# Minibinder variants against an HTH luxR-type domain-containing protein

The target is an HTH luxR-type domain-containing protein from Sphingobacterium.

Target sequence: MRKENDEANLIQALSIGKQAVLPKLYERYADRIFDVSFHLLKDTGWSEDVVQEVFVKLWTNRESIKQDVDLWPFLYVLTKRECFNKLRSIKRSHSAFELLYYHIEHHSDRADGLIERKELADEIENYLAQLPEQQKLVFTLSRIEGIPHNQIAAELNLSKNTVKNHLARASKHLKQVRSGRNPLLSLFFYFF

Starting binder sequence: MTPEEYRRNVRLYGKYRILKQLAANPNLGPEARRGFRERADEYRAEFDRIPEEDRQPVYADFAQ

Structure prediction before any mutation:
Amino acid sequence: MRKENDEANLIQALSIGKQAVLPKLYERYADRIFDVSFHLLKDTGWSEDVVQEVFVKLWTNRESIKQDVDLWPFLYVLTKRECFNKLRSIKRSHSAFELLYYHIEHHSDRADGLIERKELADEIENYLAQLPEQQKLVFTLSRIEGIPHNQIAAELNLSKNTVKNHLARASKHLKQVRSGRNPLLSLFFYFF
Amino acid sequence: MTPEEYRRNVRLYGKYRILKQLAANPNLGPEARRGFRERADEYRAEFDRIPEEDRQPVYADFAQ
Repeated sequence: MRKENDEANLIQALSIGKQAVLPKLYERYADRIFDVSFHLLKDTGWSEDVVQEVFVKLWTNRESIKQDVDLWPFLYVLTKRECFNKLRSIKRSHSAFELLYYHIEHHSDRADGLIERKELADEIENYLAQLPEQQKLVFTLSRIEGIPHNQIAAELNLSKNTVKNHLARASKHLKQVRSGRNPLLSLFFYFF
Repeated sequence: MTPEEYRRNVRLYGKYRILKQLAANPNLGPEARRGFRERADEYRAEFDRIPEEDRQPVYADFAQ
């Protein structure tokens, strides 16, 4: 039976910069990271890129890793984030959502931009929170993250028609509750 | 080769590819890079023991 003390020793060695521990952590976690990535990305090469990036970021963030906790929850979150970044980069989504975030970050001064971005994020979260959980998930994967309907269906174990119905219901609901007060928010919901 | 064998062979070669990339990554120190290179060589040797006709489809999969 494998002991958690062995993982704690690897994490300790990592946190103090012992480079030789990285290949050991690779052998322990690389398959799980790849499997999560492939489940989301459905592409071998993209999933390999995610595994590489996760280990590079594990090394660069090594000093912030808590020694008394299981490493897998940290790696899982990091893996999901890298998959999201990969999908966004690959799809090169021209959705209003991505354009709105880019616009806020690059065309407002820092104080005003932070306020506008927080207000937009809060309103989007508010609207998404009003959706039934599965509709919220399908909407997010399709319209925000740009994942194709057949991939969403496979990931969630749903038919393509069910995915389409969830999107239609979510879009109708969001159009009914959206506000005209924020022009960026209106543009976001118009495209969805 | 069976679909399961093909998938295993692709995964094996993929592990080699990831380790080779890590071994060359300048954001890592030389000890980590050496360790990754050693593991990459081990996976490559394992892959090279696969019959040539079974390796060719795997190379083609990564060439695209």

All structures and outcomes here are computed predictions, and none has been measured.

## Helix 1 and the adjoining loop

Step 1 makes L19W in helix 1 of the starting binder, where the leucine rests against target Y26. By the model, the variant is far less likely to bind, so the start remains the running best. The binder can no longer be placed reliably, which suggests that tryptophan is too bulky for this site.

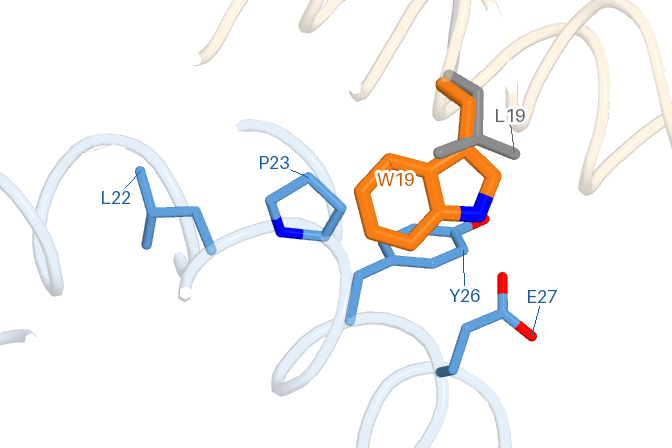
L19W overlaid on the earlier pose near target L22, P23, Y26 and E27, with the old side chain gray, the new one orange and target residues blue. Each close-up shows one of several predicted models, with close polar atoms joined by dashes; the text follows the consensus of the predictions, so the two can differ.

Step 2 combines R17P + L19R, replacing a salt bridge to target E48 and the contact with target Y26. Predicted binding becomes much less likely. No dependable complex emerges; proline may distort the helix, or arginine may crowd position 19.

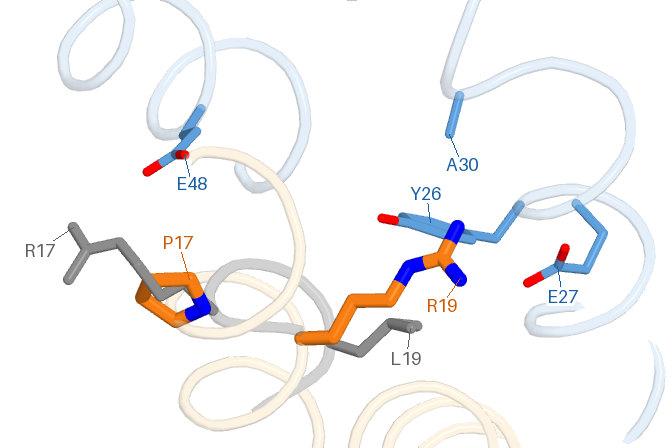
R17P + L19R overlaid on the earlier pose, with target Y26, E27, A30 and E48.

Step 3 introduces N27R in the loop, where asparagine only grazes target V56 and W59. The model finds this variant more likely to bind, and it becomes the running best. The arginine lies against target V56 and forms a salt bridge with E53, so its reach and positive charge probably account for the gain.

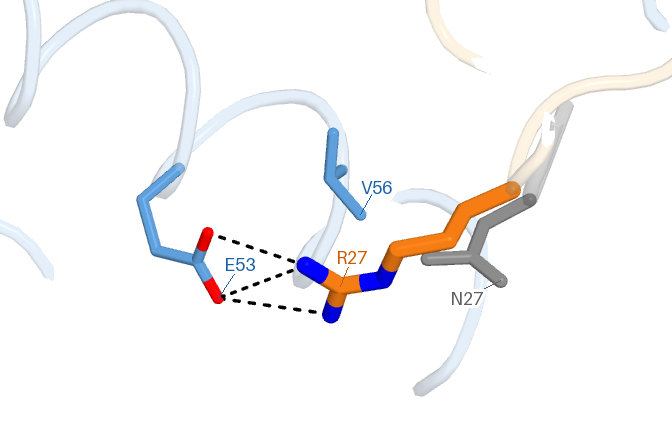
N27R beside target E53 and V56.

## Helix 2 and the surface around target Y26

Step 4 pairs F36I + F62Q. Binder F36 covers target L22, P23 and Y26, while F62 in helix 3 meets target T44. The pair is far less likely to bind in the model and is dropped. Isoleucine keeps target L22 and P23 but misses Y26, and glutamine only brushes target E48. Binder L22 also leaves Y26, so poorer coverage of that ring may contribute.

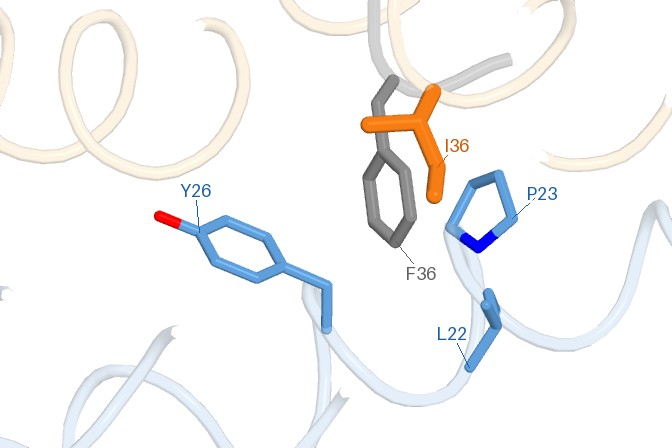
F36I with target L22, P23 and Y26.

In step 5, R11E + F36Y alters an arginine paired with target D35 and the same phenylalanine. The modelled chance of binding falls steeply, and the binder's position becomes uncertain. Glutamate could be repelled by the acidic patch, and the tyrosine hydroxyl could fit poorly in a nonpolar site.

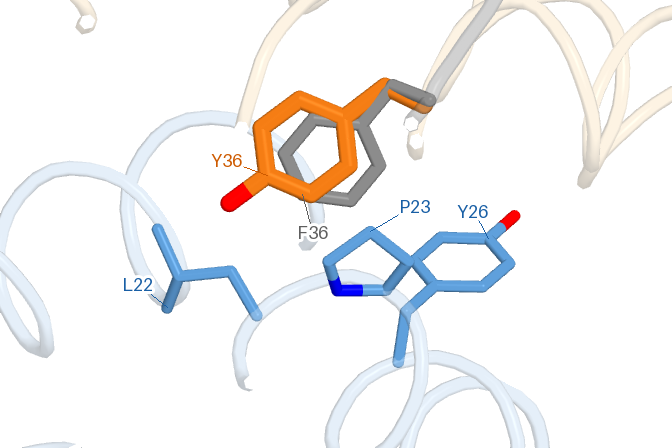
F36Y overlaid on the earlier pose, with target L22, P23 and Y26.

Step 6 makes A32I + R39K in helix 2, where alanine contacts target Q19 and arginine pairs with target E27. Binding is predicted to be more likely, and both mutations enter the running best. Isoleucine retains a backbone hydrogen bond to Q19 and also reaches target L22 and W59. Lysine keeps the salt bridge and leans on target P23. Fuller hydrophobic contact is a plausible cause, although neither mutation is tested alone.

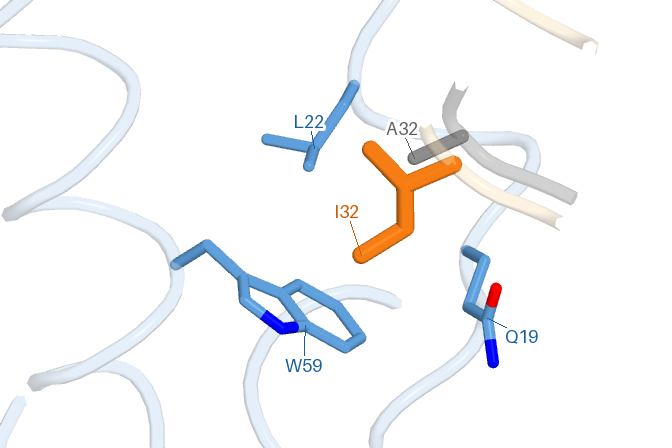
A32I among target Q19, L22 and W59.

Step 7 tests I18Y + G35M. Binder I18 nestles among target Y26, E48, V51 and Q52, whereas binder G35 hardly reaches target P23. The model rates binding as far less likely and settles on no clear arrangement. Either larger side chain could hold the helices away from the target.

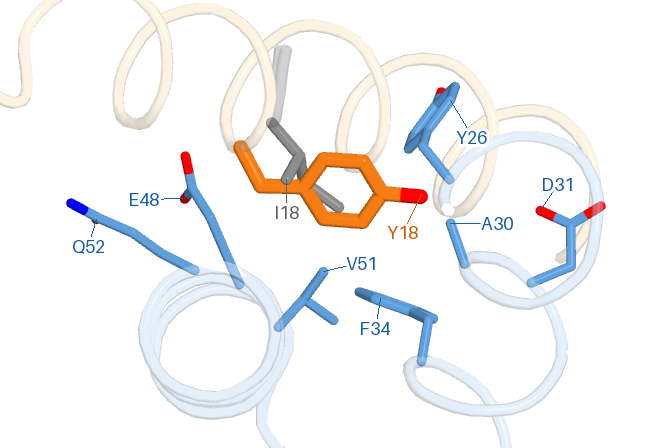
I18Y with surrounding target residues, including Y26, F34, E48, V51 and Q52.

Step 8, Y43A, removes a helix 2 ring that lies against target Y26. This variant is less likely to bind, by the model, and is not kept. Alanine makes no lasting contact, and binder K15 also loses its hold on Y26. The tyrosine therefore seems to help organize this part of the interface.

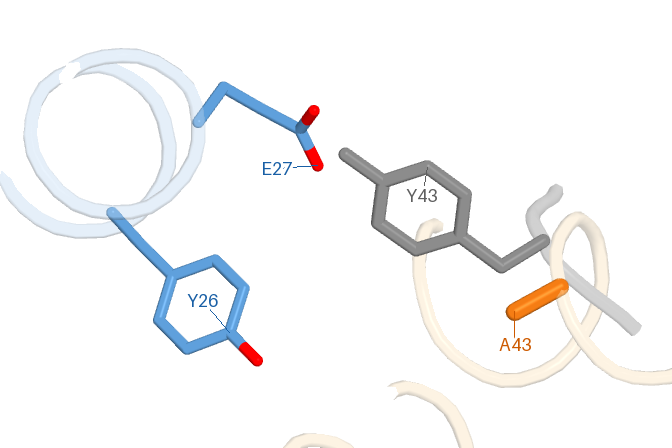
Y43A near target Y26 and E27.

## The loop and the face around target Q52

Step 9 brings N25K + E31S, at an asparagine hydrogen-bonded to target Q52 and a glutamate touching target Q19. The prediction makes binding much less likely than for the running best. Lysine trades the hydrogen bond for contact with target V56. Serine still touches Q19, but binder I32 loses its backbone bond there, so missing hydrogen bonds may underlie the decline.

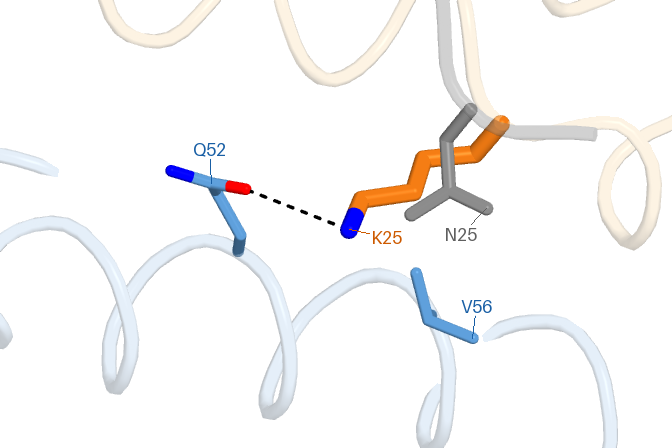
N25K with target Q52 and V56.

In step 10, R17N + R27Y replaces the arginines paired with target E48 and E53, the latter arginine also resting on target V56. Binding is far less likely according to the model. Asparagine scarcely reaches E48, and tyrosine only skims target W59 and T60. Lost charge pairing is the likely reason, though the share of each mutation is unknown.

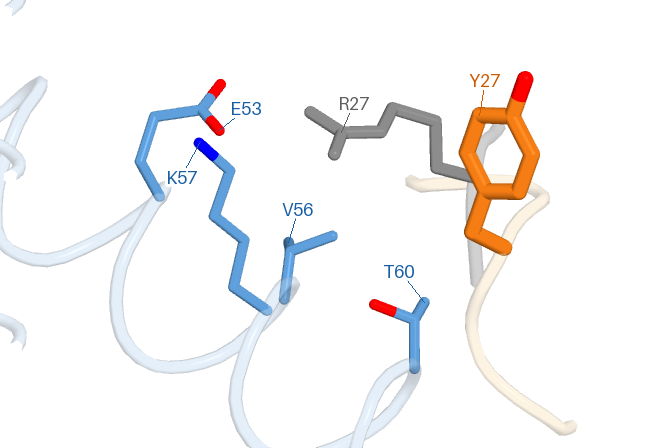
R27Y near target E53, V56, K57 and T60.

Step 11 applies I18K + K39A to the isoleucine enclosed by target Y26, E48, V51 and Q52 and the lysine meeting target P23 and E27. The computed likelihood of binding drops sharply, with no trustworthy placement of the binder. Burying a charge at position 18 could be costly, as could removing the salt bridge to E27.

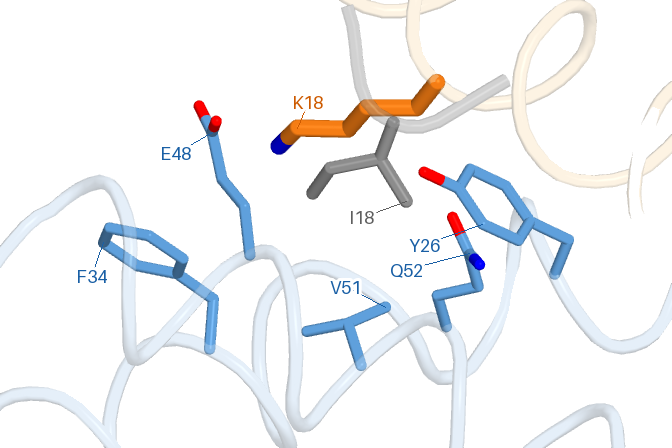
I18K among target Y26, F34, E48, V51 and Q52.

## The helical core and its edges

Step 12 makes L19A + D61H, where leucine touches target Y26 and the helix 3 aspartate has no consistent partner. The resulting design is more likely to bind, by the model, and takes over as the running best. Alanine still contacts Y26 and adds a backbone hydrogen bond to it, while histidine just grazes target T44. Binder F36 regains the contact with Y26 that it lost in step 6. A smaller residue at position 19 may let the helix sit closer, but its effect is not separated from that of D61H.

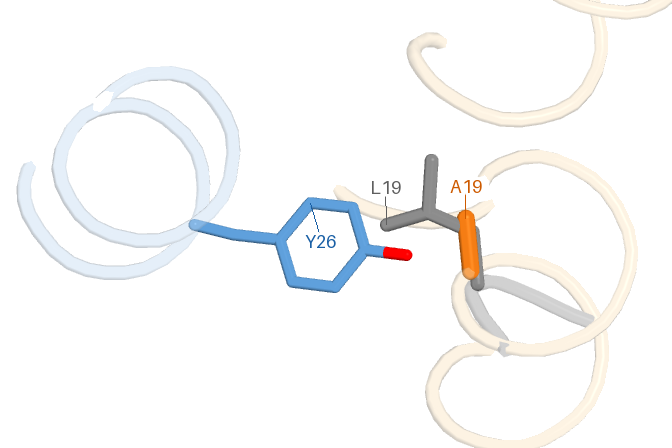
L19A beside target Y26.

Step 13 tries R11L + A19L, changing the arginine that bridges target D31 and D35 and the alanine bonded to target Y26. The model judges binding less likely, and the running best stands. Binder L11 finds no stable partner, and L19 touches Y26 without the backbone bond. Both losses plausibly contribute.

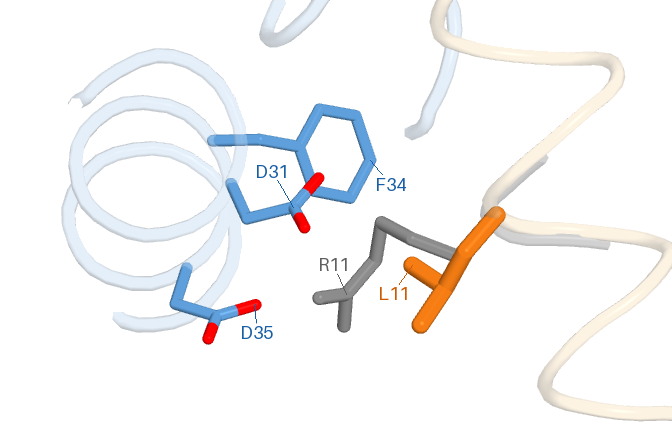
R11L with target D31, F34 and D35.

Step 14, R11I + I18H, changes that arginine again, along with the isoleucine between target Y26, E48, V51 and Q52. This combination is predicted to be far less likely to bind. Histidine hydrogen-bonds to Y26 and reaches target F34 but leaves Q52, and binder A19 loses Y26 altogether. Binder I11 only brushes target D31. The new hydrogen bond apparently cannot offset the lost salt bridges and altered packing.

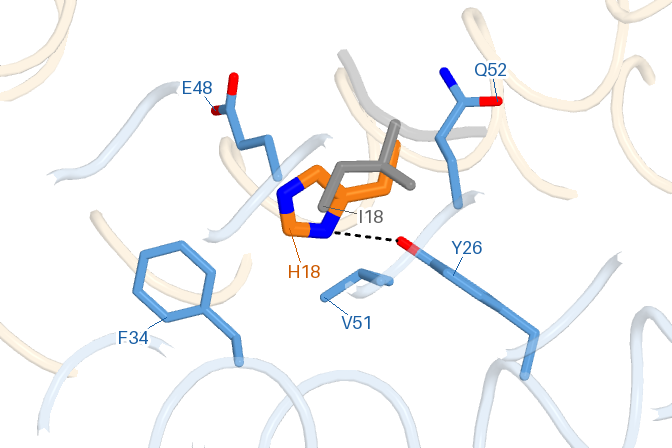
I18H among target Y26, F34, E48, V51 and Q52.

Step 15 introduces F36M + F62H, replacing the ring on target L22, P23 and Y26 and the ring on target T44. The modelled likelihood of binding is about unchanged, and the running best is retained. Methionine holds P23 and Y26, while histidine makes only glancing contact with target T44 and E48. This suggests that a flexible nonpolar chain can serve at position 36 and that binder F62 is not essential.

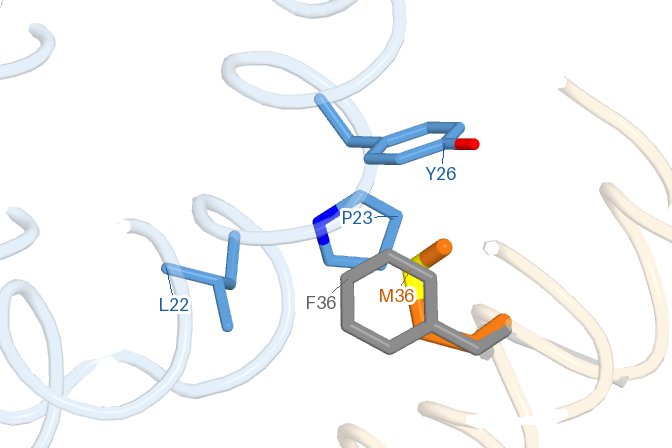
F36M with target L22, P23 and Y26.

Step 16 combines G14L + F36R, at a glycine just within reach of target E48 and the phenylalanine over target L22, P23 and Y26. By the model, binding becomes much less likely, and no well-defined complex forms. Leucine may lack room, or arginine may bring charge into a site that prefers a nonpolar group.

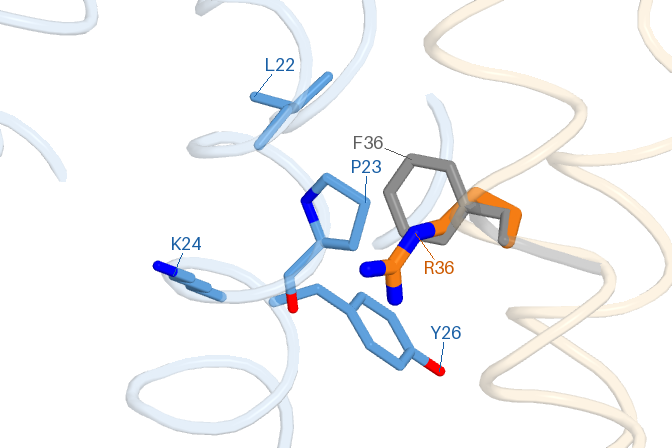
F36R overlaid on the earlier pose, with target L22, P23, K24 and Y26.

Step 17 makes R17L + R27L at the arginines that pair with target E48 and E53. The variant is far less likely to bind in the prediction and is set aside. Binder L27 preserves the contact with target V56, but L17 has no regular partner, and the salt bridge from binder R11 to target D35 also disappears. As in step 10, uncharged side chains seem unable to stand in for this pair.

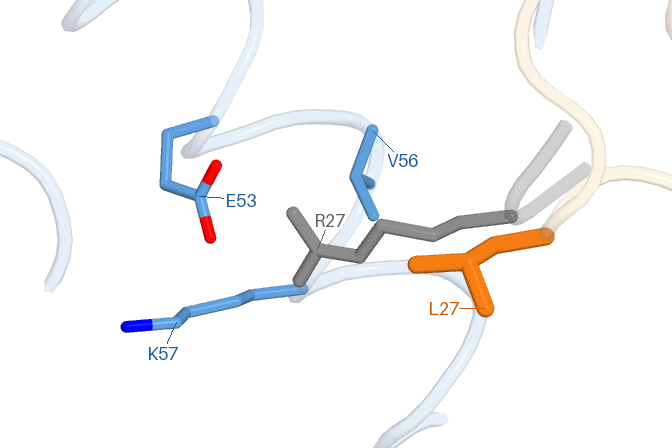
R27L near target E53, V56 and K57.

## The whole interface

The overall best is the design from step 12, which carries L19A + N27R + A32I + R39K + D61H. By the model, it is far more likely to bind than the start, and its interface is predicted with confidence.

Final binder sequence: MTPEEYRRNVRLYGKYRIAKQLAANPRLGPEIRRGFREKADEYRAEFDRIPEEDRQPVYAHFAQ

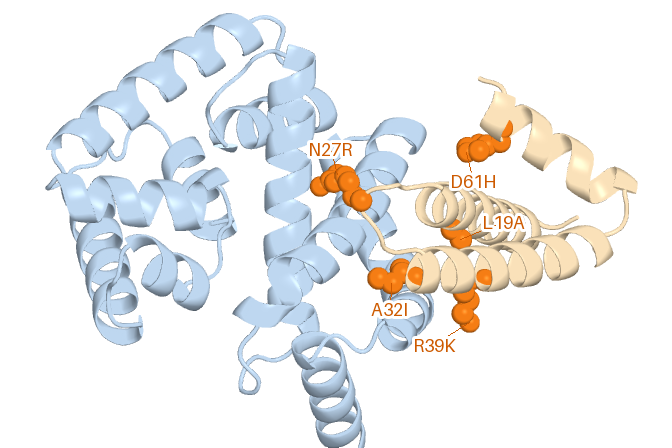
The final complex, with the target pale blue, the binder pale orange and side chains that differ from the start as orange spheres.

The predictions favor a closely fitted, largely nonpolar center around target Y26, built from binder I18, A19, L22, F36 and Y43. Isoleucine appears to suit position 18, and a small side chain position 19. Position 36 accepts phenylalanine or methionine, and tyrosine does better than alanine at 43. Binder L28 and I32 extend the nonpolar surface to target W59.

Around this center, the predictions favor positive side chains facing the target's acidic residues: binder R11 with target D31 and D35, K15 with D31, R17 with E48, R27 with E53, and K39 with E27. Of these, only R27 is supported by a mutation made alone. Binder Q21 and N25 add hydrogen bonds to target Q52.

The clearest changes to avoid are tryptophan at binder position 19 and removal of the ring at 43. Paired mutations also argue, less directly, against losing the arginines, placing charged or polar groups at 18 or 36, enlarging G14 or G35, and putting proline in the middle of helix 1.